Scientist: What surface does this minibinder cover on its target, a DUF2521 family protein from Ammoniphilus?

The target sequence is MEDNIVSFEKLAVDRHEALQKKALYGIDSQELNKYYEAVVKDTIEHFSFLQKYLAEEFLGDTVIDCFTMGIKASKLRLDGKSVEDIEYVYSHDLQESLAQLSQRHQLYQFLRELDVYSLSMMAEDLGGKWFRKGILYGEKQRKMRLM

The starting binder is MSEKVEEFLDLLDEYEEKVIELAEKSGKELTPEKIEEFLEIVDENSEEAVELLESGFEDIEAEEGLSEEEKLEKIAYVVNFFLQRKERGKERAA

Predicted structure:
Amino acid sequence: MEDNIVSFEKLAVDRHEALQKKALYGIDSQELNKYYEAVVKDTIEHFSFLQKYLAEEFLGDTVIDCFTMGIKASKLRLDGKSVEDIEYVYSHDLQESLAQLSQRHQLYQFLRELDVYSLSMMAEDLGGKWFRKGILYGEKQRKMRLM
Amino acid sequence: MSEKVEEFLDLLDEYEEKVIELAEKSGKELTPEKIEEFLEIVDENSEEAVELLESGFEDIEAEEGLSEEEKLEKIAYVVNFFLQRKERGKERAA
Repeated sequence: MEDNIVSFEKLAVDRHEALQKKALYGIDSQELNKYYEAVVKDTIEHFSFLQKYLAEEFLGDTVIDCFTMGIKASKLRLDGKSVEDIEYVYSHDLQESLAQLSQRHQLYQFLRELDVYSLSMMAEDLGGKWFRKGILYGEKQRKMRLM
Repeated sequence: MSEKVEEFLDLLDEYEEKVIELAEKSGKELTPEKIEEFLEIVDENSEEAVELLESGFEDIEAEEGLSEEEKLEKIAYVVNFFLQRKERGKERAA
């Protein structure tokens, strides 16, 4: 007999995973590809095959994490906060998230310092933009649920 | 199997304990069991995995002025890349 009892800790993990899956559905692949072609492609053109994979993984994680954070922050829209106010309130959390990603990926162990700097600059720009997109997507989703 | 892949694997086998030590110093969880997982990934011999491993080893060889320890640190990094890539594949499938 299979036991489907869900522990309290598993419910907390499942809720986090559900939020990340919602982020993946809300991320517009066409917009992301447009950013890649406009900003990323030329910057990493000289990277080796492996280095491009490392860069794309790092930037992909940036998008997912920042968009997910934007979805979480979107509840403040229902409290009447402007997107700009939310961006200000979350500025420290965004910086901390990017720092943790940079530390986790340890790109400096395999990439040159200038290349890591370039990726970090792109991650800041990309992260800010997808945080904002996450706020807007999350607001839309929350309003649809209330309807 | 390509000569580059064989050279990488020979170095990993010869210096396994040092590679594990250096990975732990950089905060990575590398164990003999995880190295066996990496070897299984390489043994599957997918075209993309071979290209990635060859690219990574060529990057290590091309960099001038690396000590043996620094090369082993980069080898550990490449091993962990493959393990992380496999883990991501499992998460997507779930």

Colleague: A mostly helical patch, where the target's Phe49, Leu50, Tyr53, Leu54 and Phe110 offer nonpolar surface beside the acidic Glu57 and Asp61. Binder helices 3 and 4 cover most of it. All structures and outcomes here come from computation, not measurement.

Scientist: How does a mutant with Phe57Glu in helix 3 and Glu91Arg in helix 4 bind compared with the start?

Colleague: More tightly, by prediction, so it becomes the parent, the best design so far. Neither position has a steady target contact before or after, so contacts don't explain the gain.

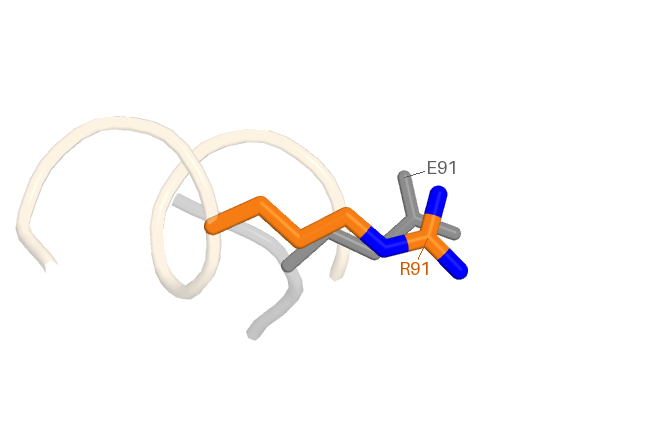
Glu91Arg, with the old side chain gray and the new orange; target residues, otherwise blue, are too distant to appear. Dashes in these pictures mark polar contacts in a single prediction; a bond that most other predictions lack is treated as absent in the text.

Scientist: Could Tyr77Gln and Arg92Asn, both in helix 4, give a tighter hold?

Colleague: No, the predicted hold is far looser, with no reliable placement. The parent's Tyr77 lies against target Leu54, Gln106, Gln109 and Phe110 and hydrogen-bonds to the His105 backbone, while its Arg92 only grazes target Glu57. Losing the ring is the likelier cause, though the edits aren't separated.

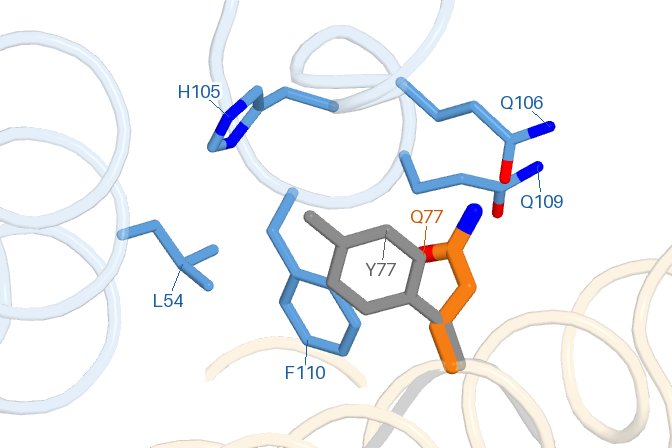
Tyr77Gln overlaid on the parent's pose, with target Leu54, His105, Gln106, Gln109 and Phe110.

Scientist: What's the effect of Glu73Ile, in helix 4, on binding?

Colleague: Strongly negative, in the model. The binder's Glu73 only brushes target Gln109, yet the mutant finds no convincing position. So light a contact doesn't explain so large a drop.

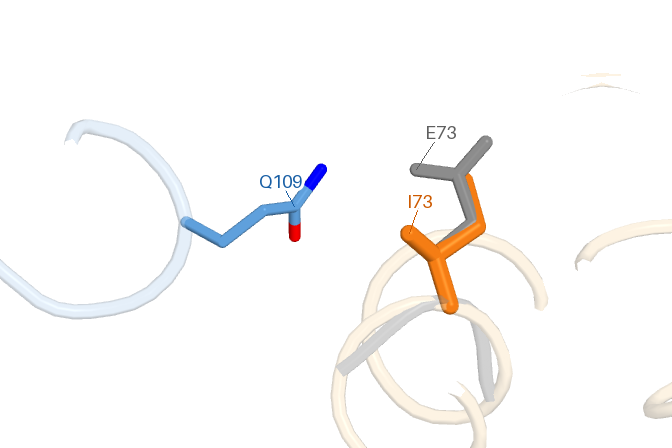
Glu73Ile overlaid on the parent's pose, beside target Gln109.

Scientist: With Lys71Ile and Tyr77Phe in helix 4, is the binder tighter or looser?

Colleague: Far looser, as computed. Binder position 71 has no steady contact either way. Phe77 still meets target Leu54, Gln109 and Phe110, but loses Gln106 and the hydrogen bond to the His105 backbone. That suggests tyrosine's hydroxyl matters, although Lys71Ile may contribute.

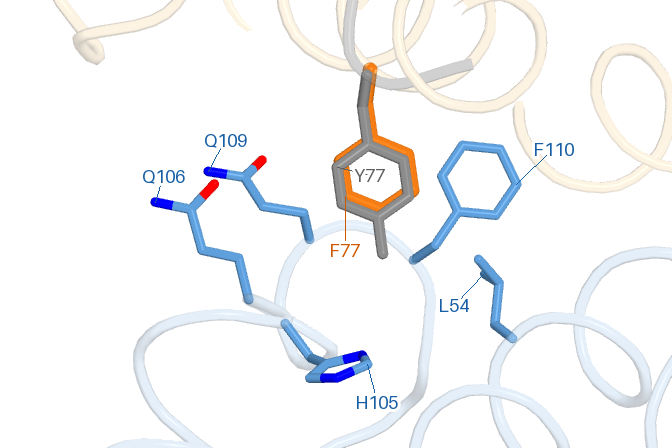
Tyr77Phe among target Leu54, His105, Gln106, Gln109 and Phe110.

Scientist: Is Glu48Trp with Ser55Arg, in helix 3, better, worse or the same?

Colleague: Much worse, the prediction says. Trp48 keeps a hydrogen bond to target Tyr53 but loses the packing there. The binder's small Ser55 hydrogen-bonds to target Ser48 and the backbone of Phe49 and Leu50; arginine gives up those bonds and lies against Phe49, Leu50 and Tyr53. The binder shifts, its Asp59 leaving target Phe110, perhaps because arginine is too long for the spot.

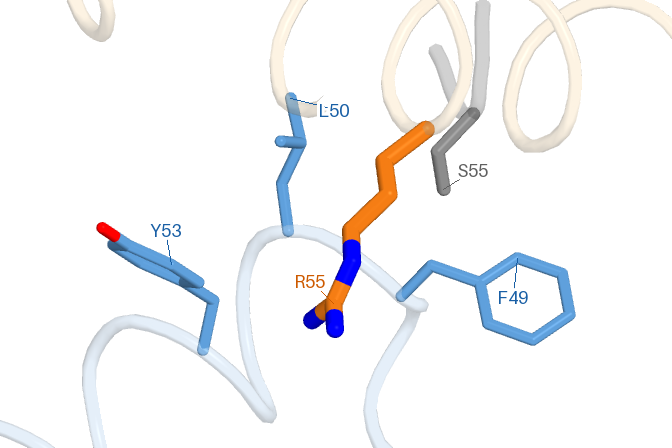
Ser55Arg with target Phe49, Leu50 and Tyr53, the parent overlaid on the new pose.

Scientist: How does the Arg88Lys mutant, in helix 4, bind compared with the parent?

Colleague: It's predicted to bind more tightly, and the edit carries forward. Both side chains rest against target Glu57 and form salt bridges with Glu57 and Asp61. Positive charge suits that acidic patch, but the contacts don't show why lysine does better.

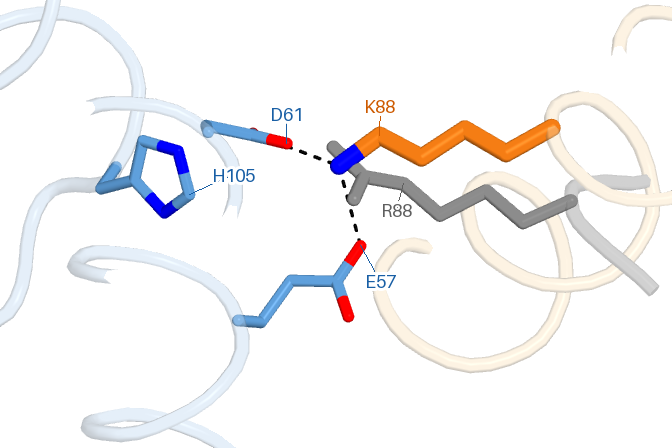
Arg88Lys with target Glu57, Asp61 and His105.

Scientist: Could Gly56Ile in helix 3 with Tyr77Ser in helix 4 tighten the hold?

Colleague: No, a far looser hold is expected, and the docking is uncertain. The parent's Gly56 just reaches target Leu50 and Phe110, so isoleucine may crowd them. Serine is probably too short to replace the tyrosine's packing or reach the target's His105 backbone. Either edit could be responsible.

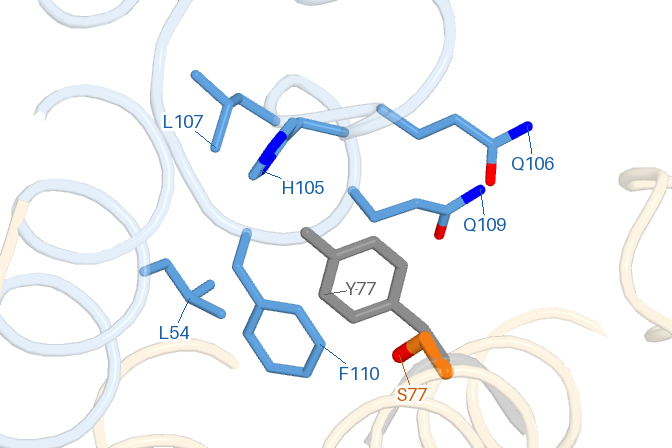
Tyr77Ser overlaid on the parent's pose, with target residues including Leu54, His105 and Phe110.

Scientist: What effect do Leu52Ala and Ser55Asp, in helix 3, have?

Colleague: A strongly negative predicted effect, leaving no dependable arrangement. The parent's Leu52 nestles against target Phe49, Leu50 and Tyr53. Alanine would cover less of them, while aspartate at binder position 55 would bring charge against nonpolar side chains. Both are plausible costs.

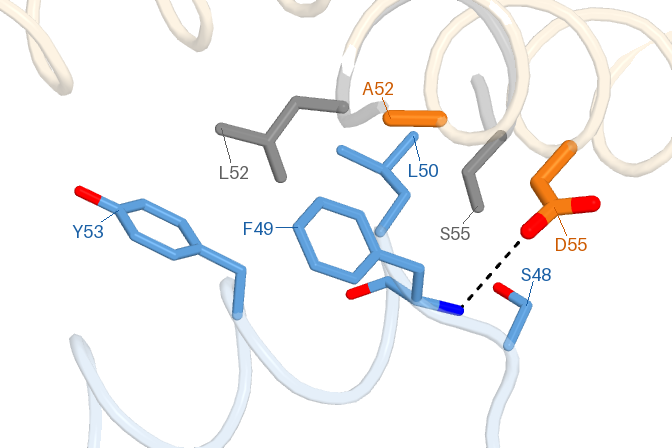
Ser55Asp and Leu52Ala with target Ser48, Phe49, Leu50 and Tyr53.

Scientist: Is the mutant with Val50Leu in helix 3 and Phe81Val in helix 4 tighter or looser?

Colleague: Tighter, as modelled, and it becomes the parent. Binder position 50 has no lasting target contact in either form. Val81 keeps target Tyr53 and Leu54 but lets go of Leu50 and Glu57, while the binder's Glu48 leaves target Tyr53 for Phe49. A smaller side chain may let the helices settle better, but neither edit can take sole credit.

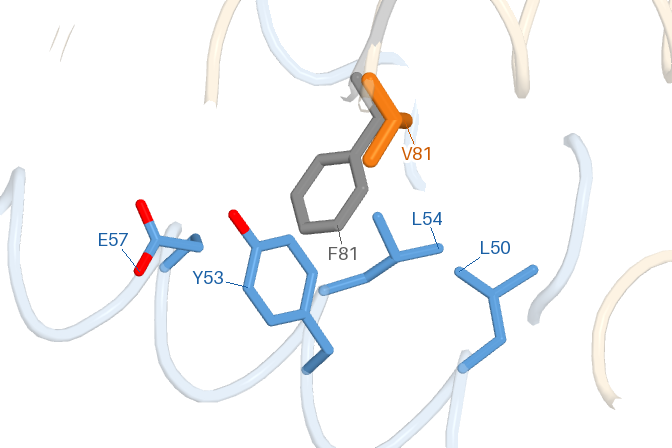
Phe81Val with target Leu50, Tyr53, Leu54 and Glu57.

Scientist: Is Glu51Tyr in helix 3 with Lys74Phe in helix 4 better, worse or the same?

Colleague: Far worse by prediction, with no trustworthy placement. The parent's Glu51 leans on target Phe49, and its Lys74 lies along target Phe110 while hydrogen-bonding to the Gln109 backbone. A phenylalanine side chain can't donate that bond, which may be part of the loss.

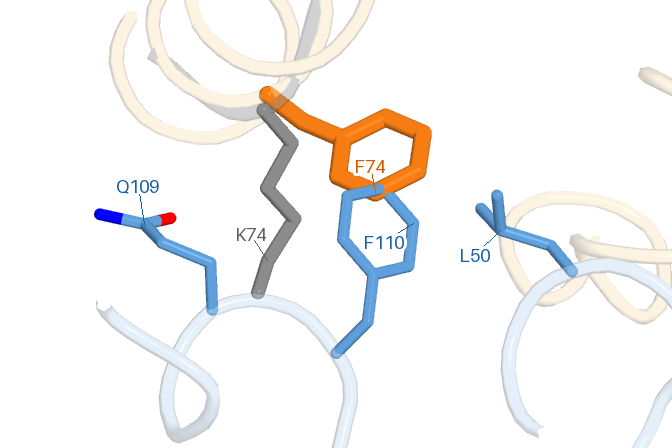
Lys74Phe overlaid on the parent's pose, with target Leu50, Gln109 and Phe110.

Scientist: How does it bind with Glu51Asp and Lys74Glu at those same positions?

Colleague: Much more weakly, in the model, and again its position is unresolved. Aspartate has less reach toward target Phe49, and glutamate reverses lysine's charge and can't donate to a backbone carbonyl. Either could matter.

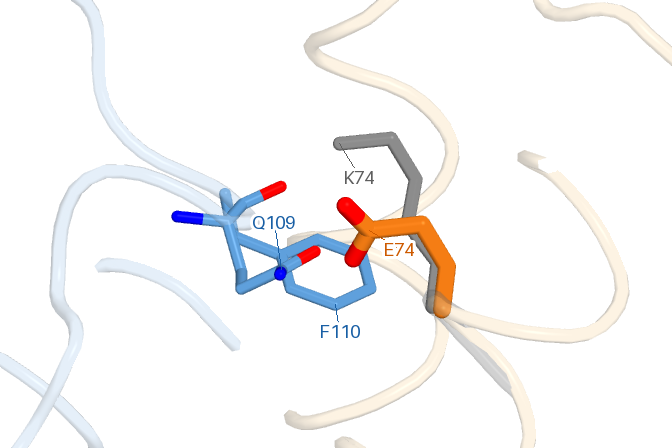
Lys74Glu overlaid on the parent's pose, with target Gln109 and Phe110.

Scientist: Could Glu51Gln in helix 3 with Val78Leu in helix 4 give a tighter hold?

Colleague: No, the computed hold stays similar, so the parent stays. Gln51 still meets target Phe49, hinting that charge isn't essential there. Binder position 78 trades target Phe110 for Leu50, possibly an even exchange of nonpolar contact.

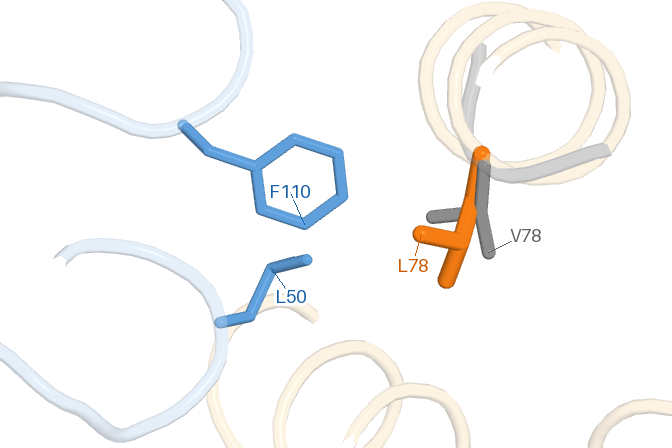
Val78Leu with target Leu50 and Phe110.

Scientist: What's the effect of Val81Ile and Lys88Asn, in helix 4?

Colleague: Negative, as predicted. Ile81 keeps valine's contacts with target Tyr53 and Leu54. The short, neutral Asn88 loses the salt bridges to target Glu57 and Asp61, and the binder's Lys28 loses its hydrogen bond to the target's Arg104 backbone. The missing charge is a likely cause, though it isn't isolated.

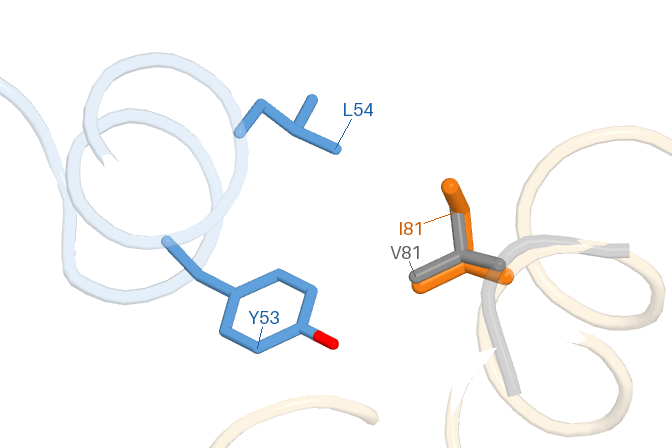
Val81Ile with target Tyr53 and Leu54.

Scientist: Does Lys28Asp, in the loop after helix 1, make the binder tighter or looser?

Colleague: Far looser, by computation. The parent's Lys28 hydrogen-bonds to the backbone of target Arg104, whereas aspartate makes no stable contact. A long, positive donor seems to suit that spot, and a short acid does not.

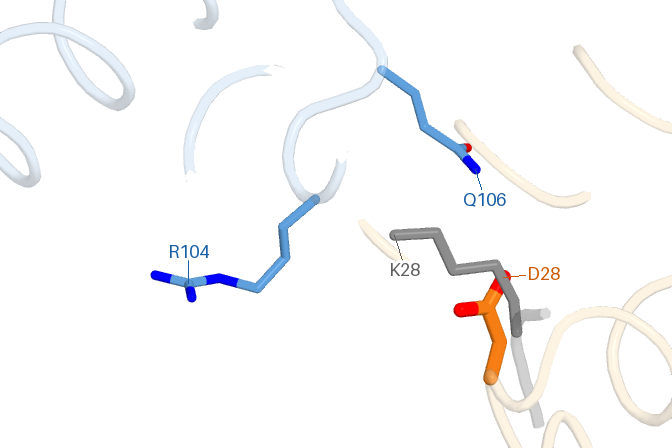
Lys28Asp with target Arg104 and Gln106.

Scientist: Is Glu73Gln with Lys74Asn, in helix 4, better, worse or the same?

Colleague: It's expected to be much worse, with no clear binding position. Asparagine can donate a hydrogen bond, but may be too short to run along target Phe110 to the Gln109 backbone. Binder position 73, at the edge of target Gln109, is sensitive when edited alone, so it may share the blame.

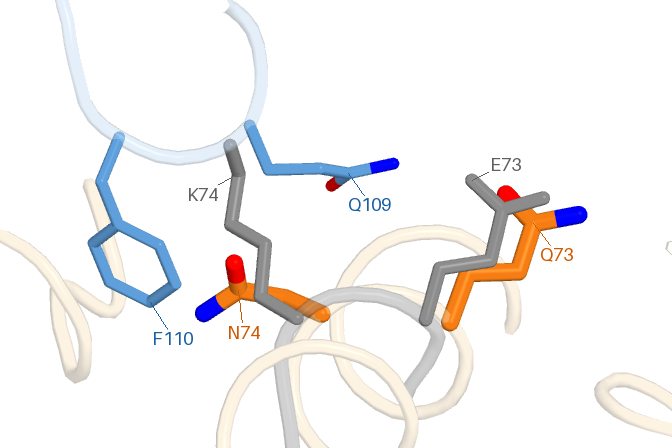
Lys74Asn and Glu73Gln overlaid on the parent's pose, with target Gln109 and Phe110.

Scientist: How does the mutant with Lys28Met in the loop and Leu52Ser in helix 3 bind?

Colleague: Far more weakly, the model suggests, and it can't be placed with confidence. Methionine lacks the amine to bond with the target's Arg104 backbone, and small, polar serine is probably a poor cover for target Phe49, Leu50 and Tyr53. Their shares of the loss are unknown.

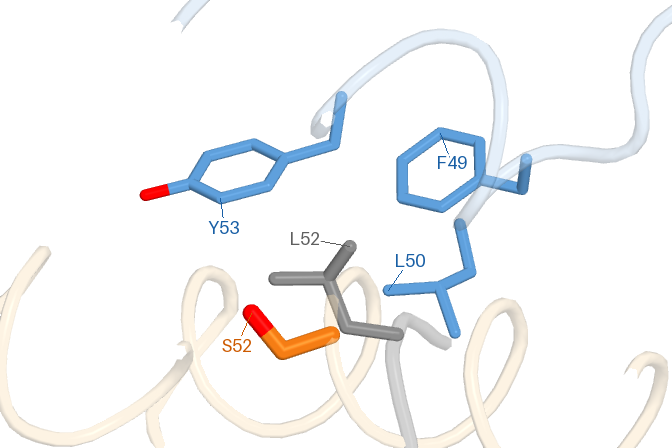
Leu52Ser overlaid on the parent's pose, with target Phe49, Leu50 and Tyr53.

Scientist: Which design comes out best overall?

Colleague: The one carrying Val50Leu, Phe57Glu, Phe81Val, Arg88Lys and Glu91Arg. Its predicted binding is far better than the start's, and its interface is modelled with confidence.

Its sequence is MSEKVEEFLDLLDEYEEKVIELAEKSGKELTPEKIEEFLEIVDENSEEALELLESGEEDIEAEEGLSEEEKLEKIAYVVNVFLQRKEKGKRRAA

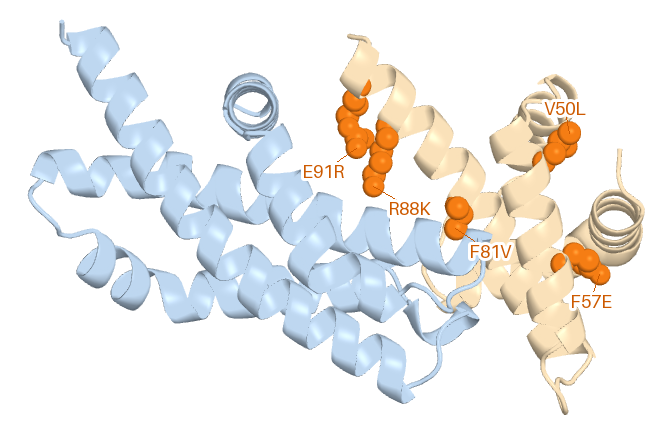
The final complex, target pale blue and binder pale orange, with side chains that differ from the start as orange spheres.

Scientist: So what does this target want from a binder?

Colleague: The predictions favor a nonpolar center, with binder Leu52 and Val81 covering the target patch of Phe49, Leu50, Tyr53 and Leu54, and binder Tyr77 offering a ring to target Phe110 and a hydroxyl to the His105 backbone. Around it they favor a small hydrogen-bonding serine at binder position 55, long lysine donors at 28 and 74 for the target backbone, and lysine over arginine at 88, facing target Glu57 and Asp61.

They disfavor aspartate at binder position 28 and, for unclear reasons, isoleucine at 73. They also argue against shrinking Leu52, adding bulk or charge at Ser55, replacing Lys74 or Tyr77, and neutralizing Lys88, though those lessons rest on paired edits.